Student: The target is cysteine dioxygenase type I from Pseudomonadota: MGYELDQFISDIRTSLKRDPGPAGREEVRANLERLLQNQDFVEKYCGDKVERGLNVLYEDPDLKFQVLAHINEKARVSPPHDHGASWAIYGQAKLWTDMIEWKRLDDGKDPTYAKLEPEKKYRLAPGQAGIYQNGAIHSIDYPDMSRFVRVTGTNLDMINRISIDLKTGKVKQMTPQQAT

The starting minibinder is: SPMTPEERARLRRELAELNPYIARIDVSDEGLRTVAALLQLGVRPATVERRLEASDGFGENPDV

Computed backbone of the complex, before any changes:
């Protein structure tokens, strides 16, 4: 009986009610690492028998954060992108994810263009978690069958986000899917 | 700042020594500087190529 999903969810609520900013999010990140030490949790929600795709484990009716399990079948490399007004915390459950964080060098006045510089490269290994604060630009590379858990500040499908084509600097606006 | 023709040629020669395919990829000046910066950060040349070609996935992938 290790640290389990229900207690993790309760602790997210506690941390974010006390401090919805970076300090509270750091508490969530650290507790996600605790959760990922529980092998029973990892196998139940991220194991080989879990349905492939994006599994929403929890959505908070008051605070709107989501806990998601990414049960990836195929390797992926993403372009640099943000999560709009939301933050996100990534915790690796199986295999790895290689992360790059990007610094934006332009002034943002042209909405179709971004000039990016890579600032930090690192790998998330099983049991490790990282944070992307509001507006952070990042990109990922993970192998076939990689598994990670995300905690997002809100449902990302309902907010405006951007991605950037590294070859040209062109910005793609990822507009929200309508939810009513 | 704009890249001079001389700087572009130099960077493409340096890239060709690491990965001939990357040296021939059609990128903006910003793209070429990005490639150089990724290599300086320690990203391997084959990985740089994959990141340059990256997209948001096939249609329905949630962003990550």
């Amino acid at each position: 009986m290790g640290y389990e999903l229900d207690q993790f969810i309760s602790d997210i609520r506690t941390s974010l009610k006390r401090d919805p900013g970076p300090a509270g999010r750091e508490e969530v990140r650290a507790n996600l690492e605790r959760l990922l030490q529980n092998q029973d949790f990892v196998e139940k929600y991220c194991g080989d028998k879990v349905e492939r795709g994006l599994n929403v484990l929890y959505e908070d009716p008051d605070l709107k954060f989501q806990v998601l399990a990414h049960i990836n079948e195929k390797a992926r490399v993403s372009p640099p992108h943000d999560h709009g007004a939301s933050w996100a915390i990534y915790g690796q459950a199986k295999l790895w994810t290689d992360m790059i964080e990007w610094k934006r060098l332009d002034d943002g006045k042209d909405p179709t263009y971004a000039k990016l510089e890579p600032e930090k490269k690192y790998r998330l290994a099983p049991g490790q978690a990282g944070i992307y604060q509001n507006g952070a630009i990042h990109s990922i590379d993970y192998p076939d069958m990689s598994r990670f858990v995300r905690v997002t500040g809100t449902n990302l499908d309902m907010i405006n986000r951007i991605s950037i084509d590294l070859k040209t600097g062109k910005v793609k606006q990822m507009t929200p899917q309508q939810a009513t | 700042s704009p890249m001079t023709p001389e700087e572009r040629a130099r960077l493409r020669r340096e890239l060709a020594e690491l990965n001939p395919y990357i040296a021939r990829i059609d990128v903006s000046d910003e793209g070429l500087r990005t490639v150089a910066a990724l290599l300086q950060l320690g990203v391997r040349p084959a990985t740089v190529e994959r990141r340059l070609e990256a997209s948001d996935g096939f249609g329905e992938n949630p962003d990550v």

All structures and binding effects here are computed, not measured.

Would you keep or drop a candidate with T to A at binder position 47?

Tutor: Keep it; predicted binding improves. Both side chains, on helix 4, only graze target D141, so the contacts don't explain the gain.

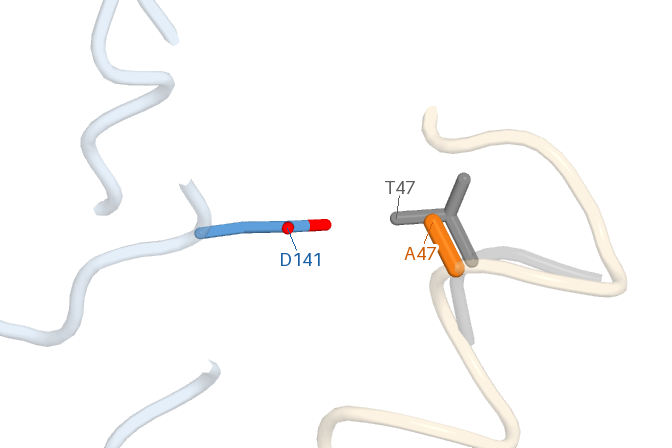
T to A at position 47 near target D141, with the old side chain gray, the new orange and the target blue. Throughout, dashed lines are the polar contacts of just the one model drawn; only those that persist from model to model count as bonds in the text.

Student: Up, down or flat: E to G at position 30, L to F at 38, L to R at 52 and E to D at 53?

Tutor: Predicted binding goes far down, with no reliable pose. The original glutamates pair with target K115 and K167, and the leucines rest against target W102, P118, L166 and K167. Any of the substitutions could be responsible.

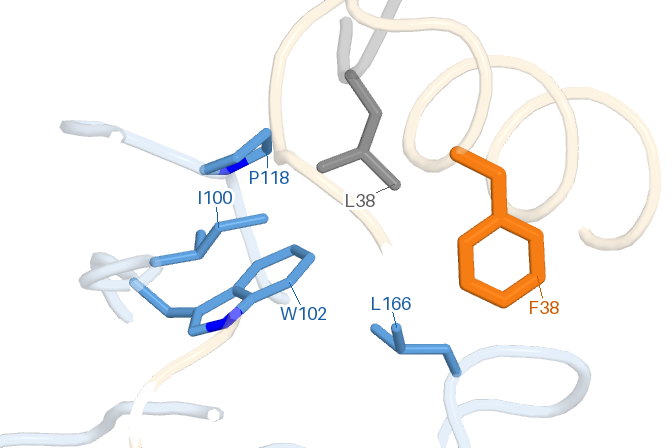
L to F at position 38, overlaid on the earlier pose near target W102 and P118.

Student: Would L to I at position 38, R to E at 51 and D to K at 63 raise or lower binding?

Tutor: Lower it sharply, by prediction, and no dependable pose emerges. Binder R51 hydrogen-bonds to target D98 and S139, and binder D63 pairs with target R161. Reversing those charges may hurt, as may reshaping position 38.

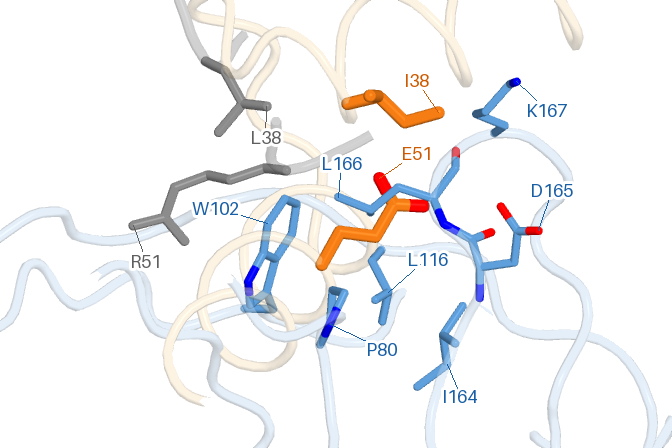
R to E at position 51 and L to I at 38, overlaid on the earlier pose near target W102 and L166.

Student: Better, worse or tie: R to Y at position 51, F to W at 58 and D to N at 63?

Tutor: Predicted better, so all three carry forward. In a shifted pose, binder Y51 keeps the hydrogen bond to target S139 and adds packing against P80, W102 and L166. Binder W58 lies along target V77, S78 and P79. Binder N63 trades the salt bridge for hydrogen bonds to target R150 and D157. None can be credited alone.

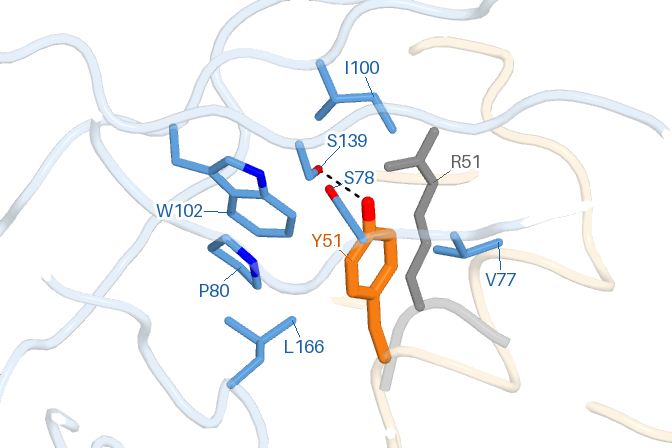
R to Y at position 51 among target V77, I100, W102 and S139.

Student: Keep or drop Y to E at position 21 with E to A at 30?

Tutor: Either way; predicted binding doesn't shift, and neither is adopted. Position 21 has no stable contact, and position 30's salt bridge to target K115 seems dispensable.

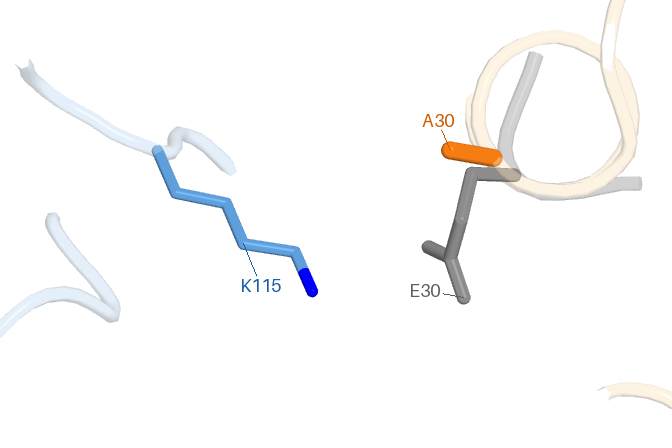
E to A at position 30 beside target K115.

Student: Up, down or flat for T to A at position 34?

Tutor: Flat in the prediction, so threonine stays. Alanine on helix 3 settles against target L166, while contacts elsewhere are both gained and lost.

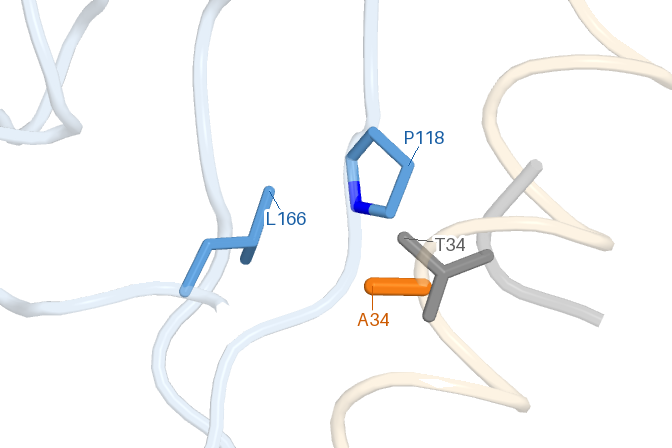
T to A at position 34 near target P118 and L166.

Student: Would R to Y at position 44, L to E at 52, N to W at 61 and V to A at 64 raise or lower binding?

Tutor: It is expected to fall steeply, with no trustworthy pose. Binder R44 pairs with target D141, and binder V64 touches target I140. Losing that charge or packing might matter, as might the added bulk at 61.

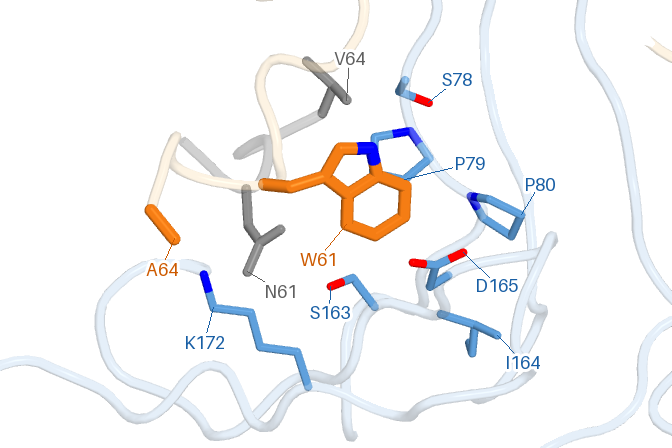
V to A at position 64 and N to W at 61, overlaid on the earlier pose near target P79 and S163.

Student: How would you tag R to A at position 12, Q to K at 40 and N to D at 61?

Tutor: A predicted tie, so none is retained. Positions 12 and 40 make no lasting contact. Binder D61 gains a salt bridge to target R161 but nears the like-charged D157, which may offset it.

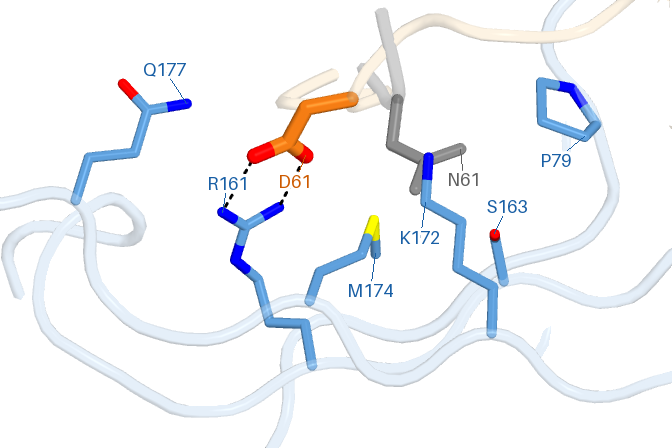
N to D at position 61 near target R161 and M174.

Student: Keep or drop I to S at position 25, R to S at 44, N to D at 61 and V to I at 64?

Tutor: Keep them all; modelled binding improves. The pose shifts, and the binder's terminal I64 reaches target R76 and S78 as well as I140, perhaps filling the pocket better. Binder D61 pairs with target R161, while neither new serine holds a contact.

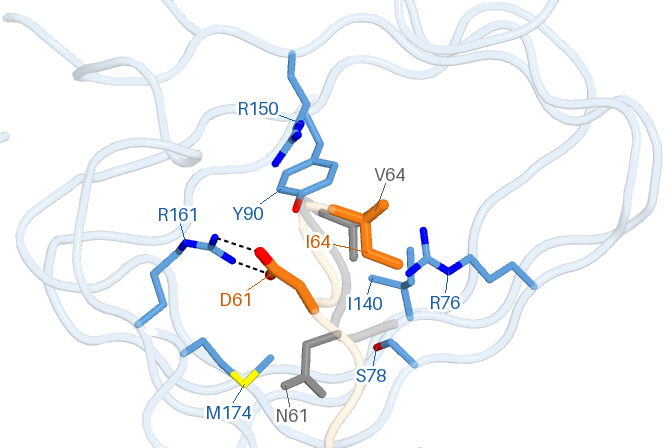
V to I at position 64 and N to D at 61 with target R76, S78, I140 and R161.

Student: Up, down or flat: D to K at position 26, T to A at 34 and I to V at 64?

Tutor: Down, as modelled. Valine loses the packing against target S78, and positions 26 and 34 loosen against target K167 and W102, respectively. The shorter terminal side chain is a plausible cause, though it isn't isolated.

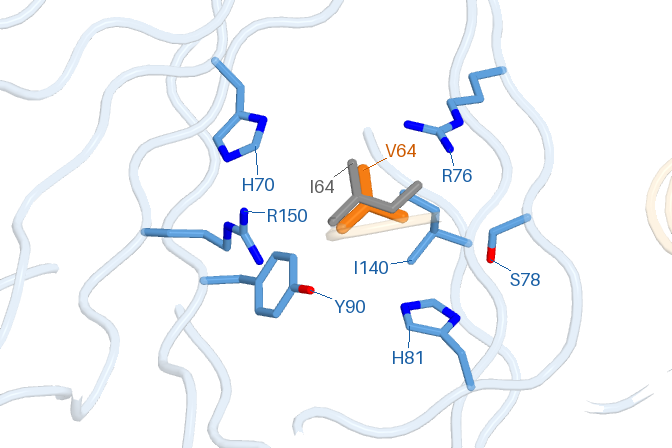
I to V at position 64 among target R76, S78 and I140.

Student: Would W to F at position 58, E to Q at 60, P to M at 62 and N to R at 63 raise or lower binding?

Tutor: Lower it, the prediction says. In the best design so far, W58 spreads across target P79, I164, D165 and K170 to K172, and the smaller phenylalanine gives up much of that patch. Binder R63 also loses the side-chain hydrogen bonds to target R150 and D157.

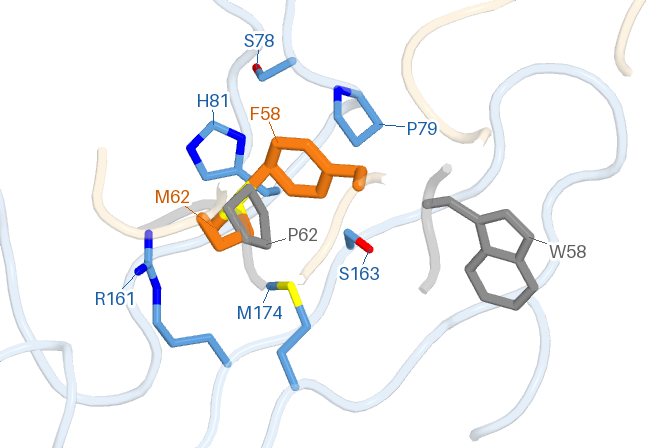
W to F at position 58 and P to M at 62 near target P79 and H81, with the old binder overlaid on the new pose.

Student: Better, worse or tie: G to Q at position 31, A to L at 37, W to H at 58 and N to E at 63?

Tutor: Predicted worse. Histidine holds none of tryptophan's contacts, and binder E63 pairs with target R161 but sits near the acidic D157. Added contacts from helix 3 apparently don't compensate.

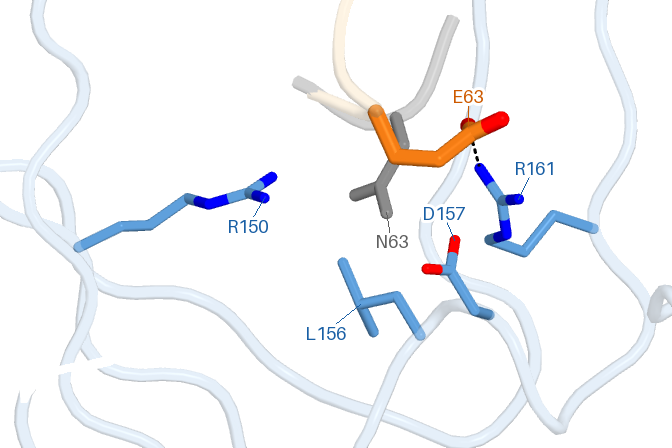
N to E at position 63 near target R150, D157 and R161.

Student: Keep or drop D to Y at position 56?

Tutor: Drop it; predicted binding suffers. Tyrosine gains contacts around target P79 and H81 but forfeits the salt bridge to K167. Binder W58 also loses target P79, suggesting that the rings compete.

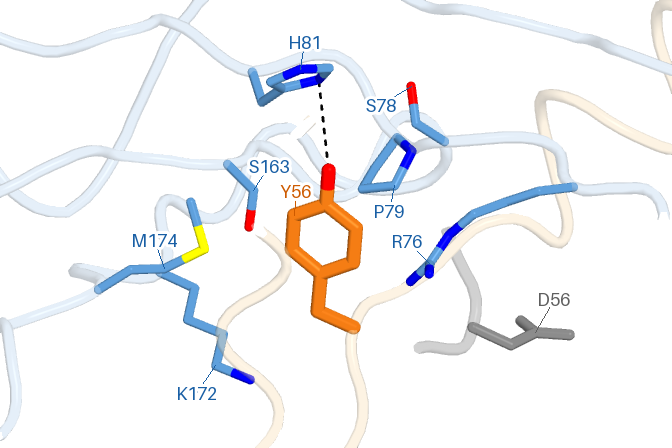
D to Y at position 56 near target P79 and H81, with the old binder overlaid on the new pose.

Student: Up, down or flat: A to V at position 37, Y to S at 51, G to D at 59 and E to D at 60?

Tutor: Computed binding goes down. Serine loses the ring's packing against target V77, I100, S139 and D141. That is the likeliest cause, since contacts at the other substituted positions change little.

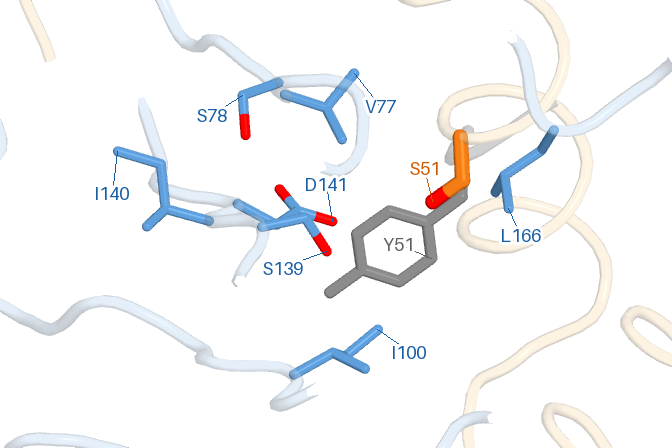
Y to S at position 51 near target V77, I100 and S139.

Student: Would Y to E at position 21, D to K at 26 and E to K at 53 raise or lower binding?

Tutor: Neither; it is expected to stay about level, so the best design so far stands. Positions 21 and 53 lack steady contacts, and position 26 merely eases away from target K167.

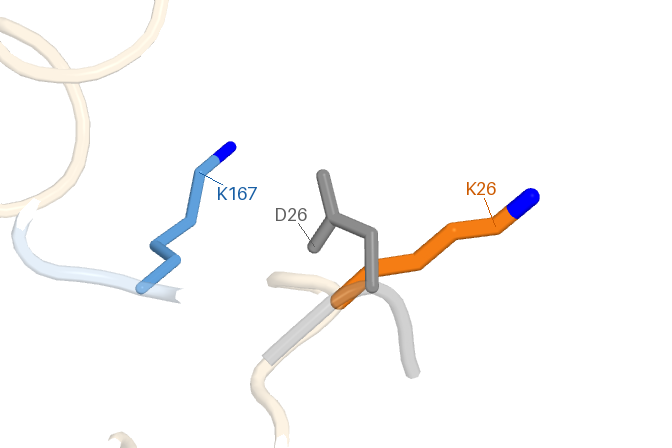
D to K at position 26 beside target K167.

Student: How would you tag N to V at position 19 with T to A at 34?

Tutor: Predicted better, and both carry forward. The contacts don't explain why: binder V19 has no stable partner, and A34 only brushes target W102 and L166, where threonine packs. Alanine alone ties in an earlier candidate, so the credit is uncertain.

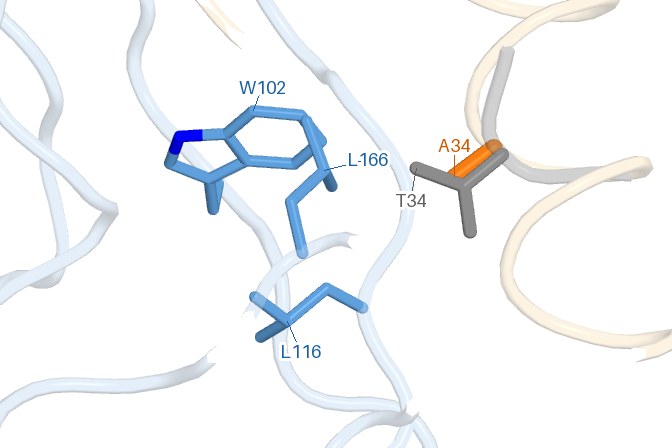
T to A at position 34 near target W102, L116 and L166.

Student: Keep or drop E to K at position 30, L to Q at 41, A to N at 54 and P to K at 62?

Tutor: Drop them; predicted binding suffers badly. Position 30 loses its salt bridge to target K115. The other substitutions shed packing against target K120, K121, S78, P79 and H81, suggesting that polar side chains fit those spots poorly.

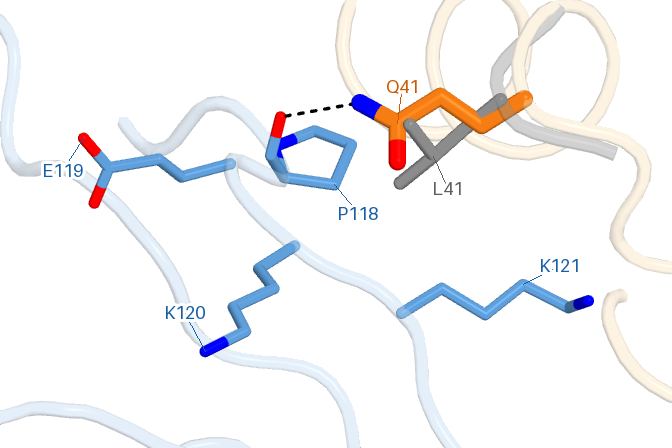
L to Q at position 41 beside target P118, K120 and K121.

Student: Which design is best overall?

Tutor: The one that adds V19 and A34, predicted to bind far better than the start, with a confident interface: SPMTPEERARLRRELAELVPYIARSDVSDEGLRAVAALLQLGVSPAAVERYLEASDGWGEDPNI

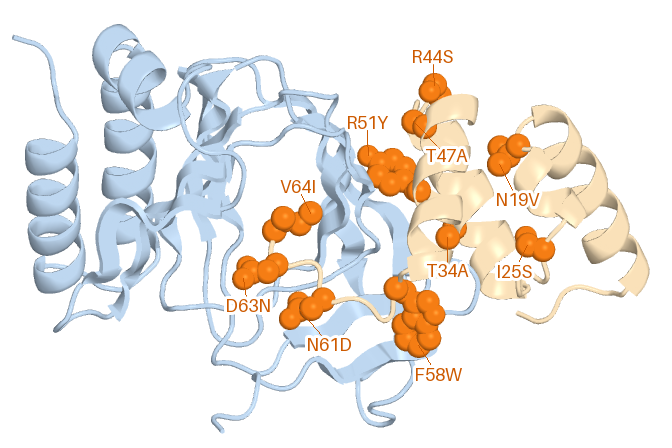
The final complex, with the target pale blue, the binder pale orange and side chains changed from the start as orange spheres.

Student: What does this target want from a binder?

Tutor: The predictions favor nonpolar side chains at binder positions 37, 38 and 41 around target P118, and tyrosine at 51 against target V77 and I100. They favor aspartate at 56 beside target K167, and tryptophan at 58 across target P79 and I164. In the binder's tail, they favor proline at 62 against target H81, neutral asparagine at 63 bonding to target R150 and D157, and isoleucine at 64 against target I140.

They disfavor smaller side chains at 51, 58 or 64, tyrosine at 56, charges at 63, and polar replacements at 41, 54 or 62. Most of these preferences are inferred from grouped substitutions, so they remain tentative.